A binder for this site on a DUF2007 domain-containing protein from a Chloroflexota bacterium faced a mixed chemical problem. Greasy tryptophans and valines lay among acidic and basic side chains, so covering the nonpolar surface also meant accommodating its charged neighbours.

Target sequence: MPGWQPLYVFYDAAVATLAQSFLEAYGIPVFLRQEGVARAMGLYMGPLAHATLLVPEDRWHDAVDLMVQFLRGYDAPVGTWADRD

Starting nanobody (VHH): QVQLVESGGGLVQAGGSLRLSCAASGFTDSIVVRYWYRQAPGKEREWVAAIILEPGVIRYADSVKGRFTISRDNAKNTVYLQMNSLKPEDTAVYYCNVLKAVSSTSTERYWGQGTQVTVSA

Predicted starting complex, target first:
């Protein structure tokens, strides 16, 4: 099976779930990975519910196209593209 | 209207190198992703490499990782594909492709005409 690649990191897991449903409707397998509960920034902060959306490596390019389409439905950034494997 | 022109293809021996160029004209800052694809005789077109222009995320197909490098020159609206350690299996017509944001709710995809790369044993 091809490896899984990070595609996008969502600030809100609920939005990530919508993106997952959208990509899966187009036949792209998706795995959502919720990130850890604590972040060290010199202050203690509550957990951020970031979710990383991963896709098969051989579908990454198709998933990018679909994600660009999905993101156009939002007026403000809902996350960021995953930078490295 | 966006137009793409590939260049740099040719005949090369295995182990050699080529550098492909894809110049975009009619380009606006609304191009979001730039791709390289290839199609070998008798095979389906396959993705090779991509760069998401903002913030500059780059990815490669497994078959070319470590041998090919995508790069860009924004002043010239051009992307490059440096192909090293070429193999006969890399023989194909290479296409560049862009995904352009057209409006808040639509995108368009544009293809170049392709450039032939032939790698002899």
């Amino acid at each position: 099976m091809p490896g899984w690649q990070p595609l996008y990191v969502f600030y809100d897991a609920a939005v990530a779930t919508l993106a997952q449903s959208f990509l899966e409707a187009y036949g792209i397998p998706v795995f959502l990975r919720q990130e850890g509960v604590a972040r060290a920034m010199g202050l203690y902060m509550g957990p951020l519910a970031h979710a990383t959306l991963l896709v098969p490596e051989d579908r990454w390019h198709d998933a990018v196209d679909l994600m660009v389409q999905f993101l156009r439905g939002y007026d403000a950034p809902v996350g960021t593209w995953a930078d490295r494997d | 209207q966006v137009q793409l022109v590939e260049s740099g293809g040719g005949l090369v021996q295995a182990g050699g190198s080529l550098r492909l160029s894809c110049a975009a004209s009619g380009f606006t800052d609304s191009i979001v992703v730039r791709y390289w694809y290839r199609q070998a005789p008798g095979k389906e077109r396959e993705w090779v490499a991509a760069i998401i222009l903002e913030p500059g995320v780059i990815r490669y197909a497994d078959s070319v990782k470590g041998r090919f490098t995508i790069s860009r020159d924004n002043a010239k609206n051009t992307v490059y594909l440096q192909m090293n350690s070429l193999k006969p299996e890399d023989t194909a017509v290479y296409y560049c492709n862009v995904l352009k944001a057209v409006s808040s709710t639509s995108t368009e995809r544009y293809w170049g005409q392709g450039t032939q790369v032939t790698v002899s044993a």

Residues are numbered sequentially along each chain, without an antibody scheme, and every replacement belongs to the binder. All structures and binding outcomes here came from computation, not experiment.

In the starting design, which was the first lead, CDR2 and the nearby framework covered target Trp60, Val64 and Trp81. CDR1 and CDR3 met the target helix carrying Asp65, Val68 and Arg72.

## Mutant 1: positions 59 and 99

Under p.Arg59His/p.Leu99Asn, predicted affinity fell sharply. CDR2 Arg59 had lain against target Trp60 and hydrogen-bonded to the backbone of Ala82 and Asp83, while CDR3 Leu99 had touched target Asp65 and Val68. The mutant could not be placed reliably. Histidine's shorter reach or asparagine's polarity could have been responsible.

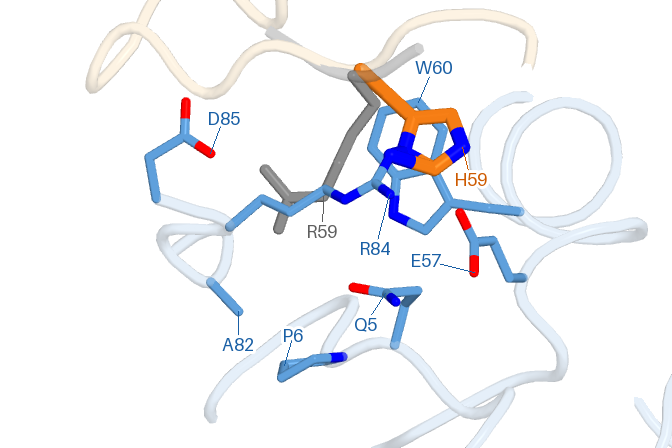
The p.Arg59His replacement near target Trp60, Ala82 and Arg84, with the old side chain gray, the new one orange and target residues blue. Only one of the repeated predictions is pictured each time, with dashes for its possible hydrogen bonds; the text goes by what most predictions agree on, which may be fewer bonds.

## Mutant 2: positions 52 and 105

The predicted effect of p.Ile52Tyr/p.Thr105Asp was much weaker binding. CDR2 Ile52 had nestled among target Trp60, Val64 and Trp81, whereas CDR3 Thr105 only grazed target Arg72. No dependable binding arrangement emerged, perhaps because tyrosine fitted poorly into that nonpolar cluster.

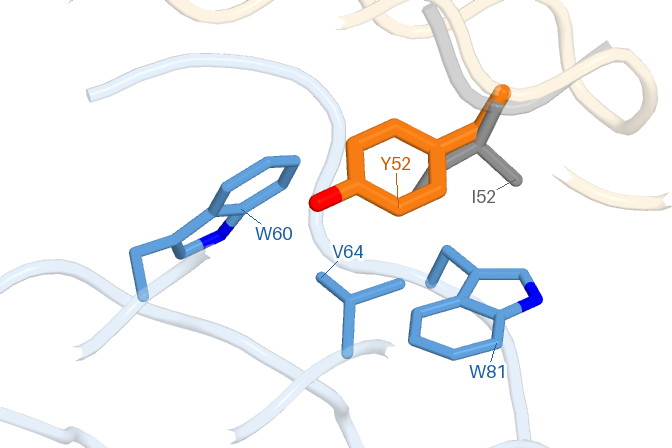
The p.Ile52Tyr replacement, overlaid on the lead's pose, with target Trp60, Val64 and Trp81.

## Mutant 3: positions 29 and 57

With p.Asp29Ser/p.Val57Ile, predicted binding improved. In CDR2, Val57 had touched target Asp83, and isoleucine's extra carbon extended the contact to target Trp81. Neither residue at CDR1 position 29 made lasting contact, so added nonpolar packing was the plausible explanation, though it was not isolated.

The gain came even though binder Arg59 lost its hydrogen bond to the target Asp83 backbone and binder Lys65 approached the similarly charged target Arg84. This mutant became the current lead.

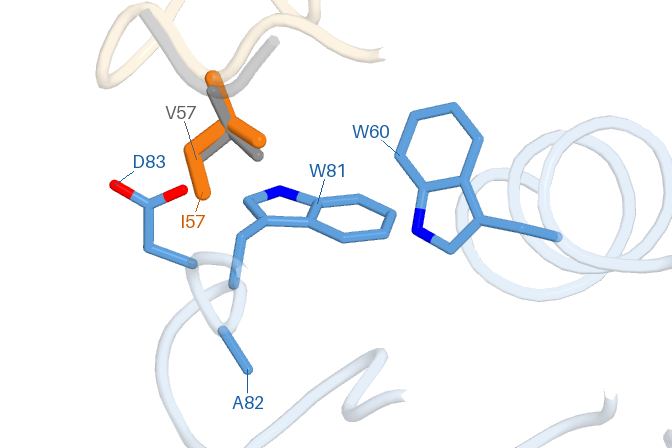
The p.Val57Ile replacement beside target Trp81, Ala82 and Asp83.

## Mutant 4: positions 52 and 103

Once p.Ile52Trp/p.Ser103Glu was made, the binder was expected to grip far more loosely than the current lead. Its position on the target became uncertain. Tryptophan may have crowded the space between target Trp60, Val64 and Trp81, although CDR3 Ser103, whose backbone had hydrogen-bonded to target Arg72, changed too.

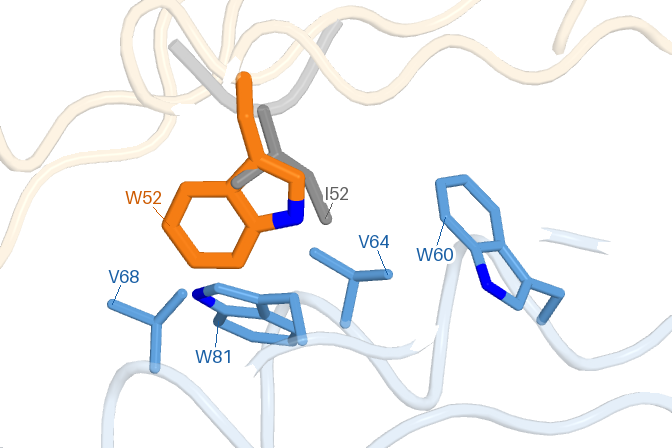
The p.Ile52Trp replacement, overlaid on the lead's pose, among target Trp60, Val64, Val68 and Trp81.

## Mutant 5: positions 101 and 103

After p.Ala101Pro/p.Ser103Glu, modelled recognition of the target improved. Pro101 rested against target Arg72 as alanine had. Glu103 kept no stable contact, giving up serine's backbone hydrogen bond, and binder Pro55 eased away from target Trp81.

These contacts did not explain the gain, though proline may have stiffened CDR3 usefully. The tolerance of Glu103 also pointed to Trp52 as the previous mutant's problem. Both replacements were carried forward into the current lead.

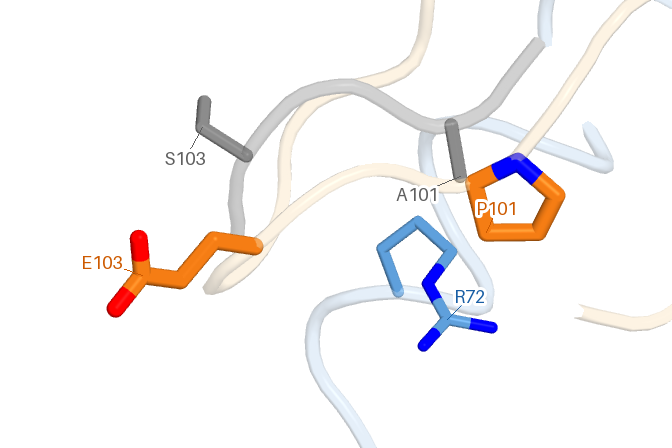
The p.Ala101Pro/p.Ser103Glu replacements with target Arg72.

## Mutant 6: positions 35 and 104

Under p.Tyr35Thr/p.Ser104Gly, computed affinity dropped steeply, and no trustworthy complex was obtained. CDR1 Tyr35 had hydrogen-bonded to target Asp65, and threonine's hydroxyl probably could not reach that far. Ser104 had only brushed target Arg72, but glycine might also have loosened CDR3.

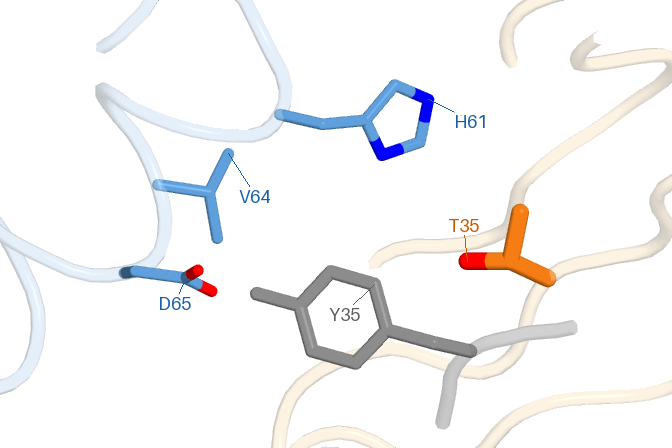
The p.Tyr35Thr replacement near target His61, Val64 and Asp65.

## Mutant 7: positions 99 and 107

The expected effect of p.Leu99Ile/p.Thr107Tyr was far weaker binding. Ile99 kept leucine's contact with target Asp65 but lost Val68. CDR3 Thr107 had sat against target Gln69 and Arg72, while tyrosine merely skimmed Asp65 and Gln69. Both new shapes apparently suited the helix less well, despite added contacts from binder Tyr35 to target His61 and binder Pro55 to target Trp81.

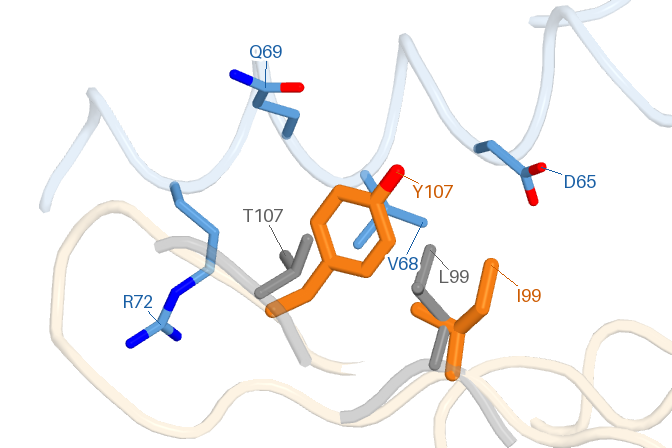
The p.Leu99Ile/p.Thr107Tyr replacements along target Asp65, Val68, Gln69 and Arg72.

## Mutant 8: positions 52 and 107

With p.Ile52Phe/p.Thr107Asp, predicted binding weakened greatly, leaving no credible placement. Phenylalanine lacks tyrosine's hydroxyl, which suggested that ring bulk itself was unwelcome among target Trp60, Val64 and Trp81. However, Asp107 also introduced negative charge not far from target Asp65.

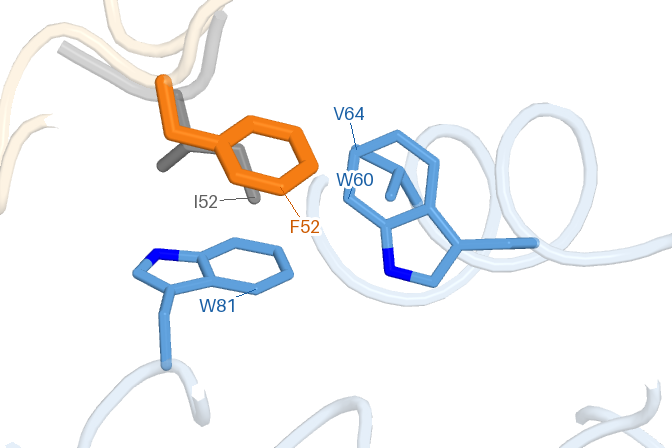
The p.Ile52Phe replacement, overlaid on the lead's pose, with target Trp60, Val64 and Trp81.

## Mutant 9: positions 35 and 107

Once p.Tyr35Leu/p.Thr107Asn was made, the modelled grip was much looser than the current lead's. Leu35 could not hydrogen-bond to target Asp65 and lost steady contact altogether. Asn107 left target Arg72, but hydrogen-bonded to Asp65 and the backbone of Asp65 and Gln69, and touched Val68 and Gln69. These new bonds seemingly could not compensate for losing the tyrosine.

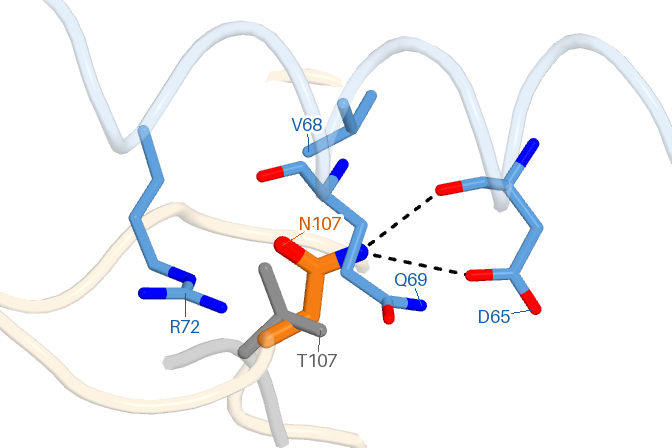
The p.Thr107Asn replacement beside target Asp65, Val68, Gln69 and Arg72.

## Mutant 10: positions 54 and 106

After p.Glu54Arg/p.Ser106Thr, predicted recognition deteriorated severely. CDR2 position 54 grazed target Trp81 before and after, and CDR3 Thr106 added only a faint touch on target Gln69 to serine's on Arg72. Such small differences left the loss unexplained, though reversing a charge on this arginine-bearing surface may have mattered.

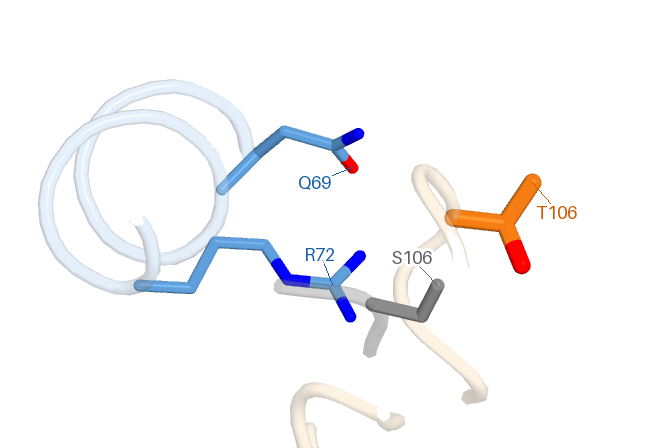
The p.Ser106Thr replacement near target Gln69 and Arg72.

## Mutant 11: positions 35 and 101

Under p.Tyr35Asn/p.Pro101Asp, predicted affinity went far down. Asn35, polar but short, scarcely reached target Asp65. Asp101 exchanged proline's packing for a glancing contact with target Arg72, forming no salt bridge. Binder Leu99 also lost target Asp65, and a new backbone hydrogen bond from binder Ser106 to target Gln69 apparently offered little compensation.

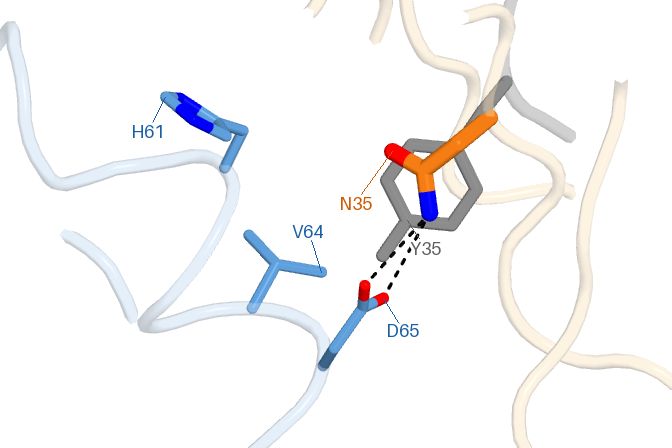
The p.Tyr35Asn replacement near target His61, Val64 and Asp65.

## Mutant 12: positions 104 and 107

The computed effect of p.Ser104Ala/p.Thr107Leu was weaker binding. Yet Ala104 gained a backbone hydrogen bond to target Arg72, and Leu107 added target Val68 to threonine's contacts. Binder Pro55 and Arg59 also gained contacts, with target Trp81 and Ala82 respectively. Binder Leu99 did lose target Asp65, but the contacts gave no clear explanation overall.

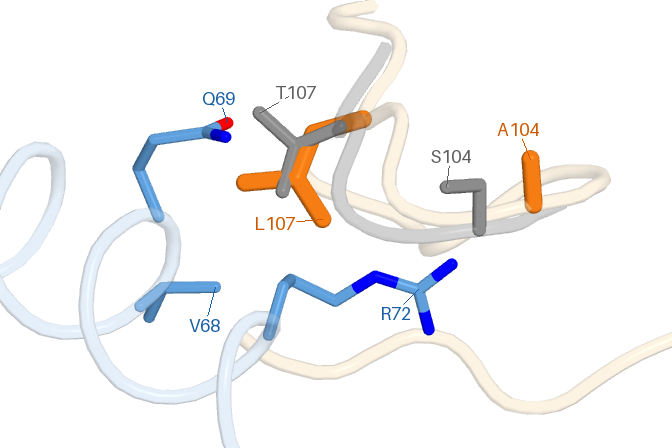
The p.Ser104Ala/p.Thr107Leu replacements with target Val68, Gln69 and Arg72.

## Mutant 13: positions 55 and 101

With p.Pro55Gly/p.Pro101Ala, computed binding weakened. Gly55 lost proline's light touch on target Trp81, although binder Glu54 settled against that ring and binder Arg59 hydrogen-bonded to the target Ala82 backbone. Ala101 still met target Arg72. Removing two prolines may have made the loops more costly to order.

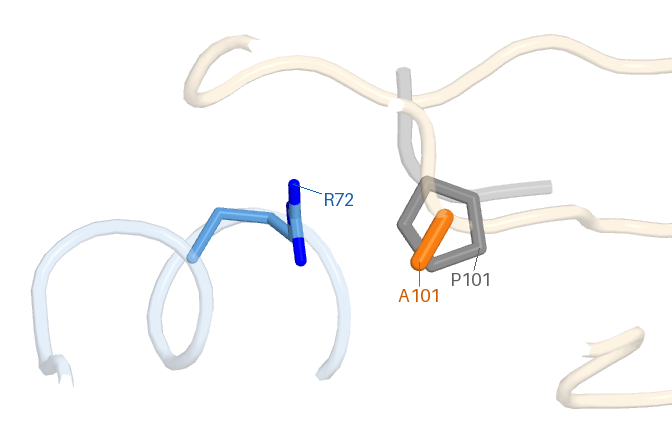
The p.Pro101Ala replacement beside target Arg72.

## Mutant 14: positions 54 and 57

Once p.Glu54Asp/p.Ile57Pro was made, the expected grip became far looser, and the complex could not be modelled convincingly. Ile57 had spanned target Trp81, Ala82 and Asp83, while Glu54 had been marginal. Proline, shorter and lacking a backbone NH, may have both removed packing and distorted CDR2.

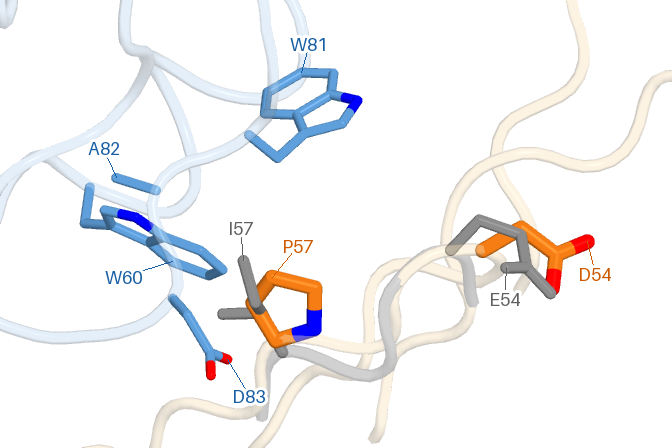
The p.Glu54Asp/p.Ile57Pro replacements near target Trp60, Trp81, Ala82 and Asp83.

## Mutant 15: positions 32 and 106

After p.Val32Leu/p.Ser106Thr, modelled recognition declined steeply. CDR1 Val32 had pressed against target Val68, but the larger leucine hardly touched it, despite binder Pro55 regaining target Trp81. Position 106 remained peripheral to target Arg72. Poorer fit at position 32 was plausible, although Thr106 had now appeared in two large losses.

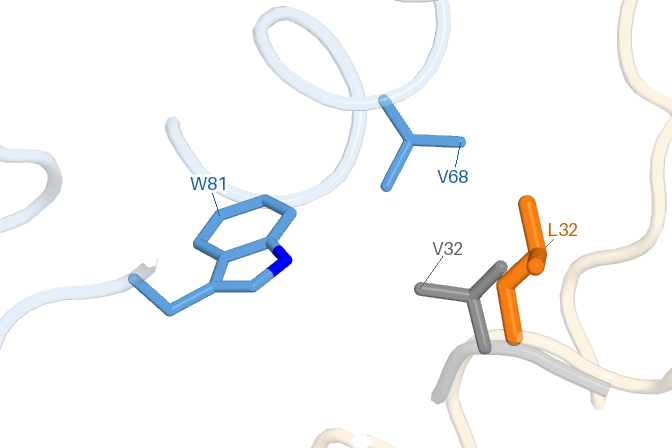
The p.Val32Leu replacement with target Val68 and Trp81.

## Mutant 16: positions 52 and 101

Under p.Ile52Leu/p.Pro101Lys, predicted affinity fell heavily. Leu52 kept target Trp81 but lost Trp60 and Val64, suggesting that branching mattered as well as size. Lys101 held no contact, perhaps repelled by target Arg72. Binder Pro55 again met target Trp81, without rescuing the mutant.

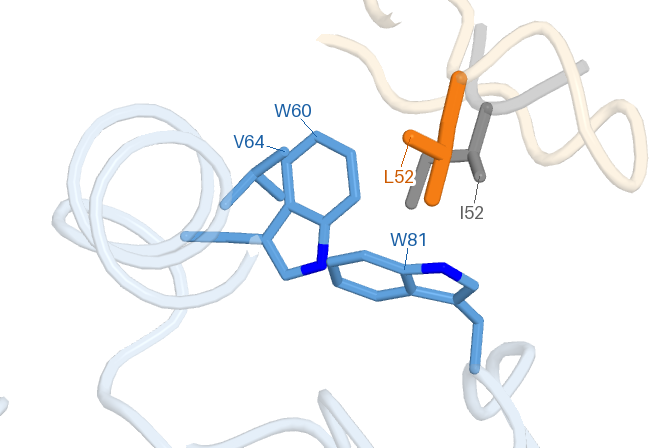
The p.Ile52Leu replacement among target Trp60, Val64 and Trp81.

## What the target favored

The best design was mutant 5, carrying p.Asp29Ser/p.Val57Ile/p.Ala101Pro/p.Ser103Glu. It was predicted to bind far better than the start, with moderate confidence in its interface.

Final sequence: QVQLVESGGGLVQAGGSLRLSCAASGFTSSIVVRYWYRQAPGKEREWVAAIILEPGIIRYADSVKGRFTISRDNAKNTVYLQMNSLKPEDTAVYYCNVLKPVESTSTERYWGQGTQVTVSA

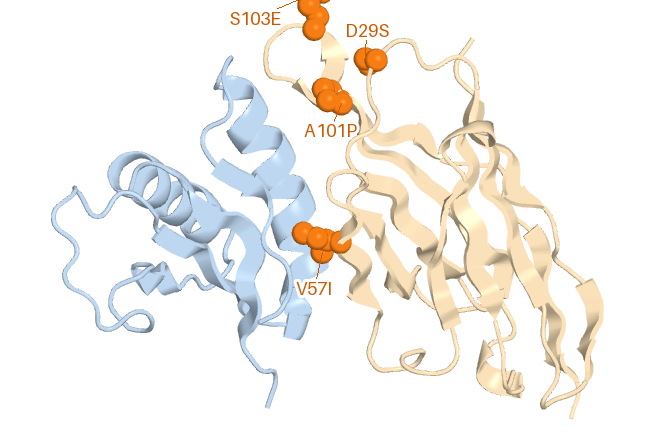
The final complex, with the target pale blue, the binder pale orange and side chains differing from the start as orange spheres.

Because replacements came in pairs, individual preferences remained inferences. The predictions favored closely fitting nonpolar side chains: binder Ile52 among target Trp60, Val64 and Trp81, binder Ile57 reaching target Trp81, and binder Val32 and Leu99 on target Val68. Binder Val33, Trp47 and Ala50 completed this surface but were never varied.

Among polar contacts, the predictions favored long side chains: binder Tyr35 hydrogen-bonding to target Asp65, and binder Arg59 lying on target Trp60 and pairing with Asp83. Untested salt bridges joined binder Arg109 to target Asp65 and binder Lys65 to target Glu57. Beside target Arg72, compact, uncharged binder Pro101 and Thr107 fared best.

The predictions argued against aromatics or leucine at binder position 52, shorter residues at 35, proline at 57, charge at 101, and adding contacts at 107 at the expense of existing ones.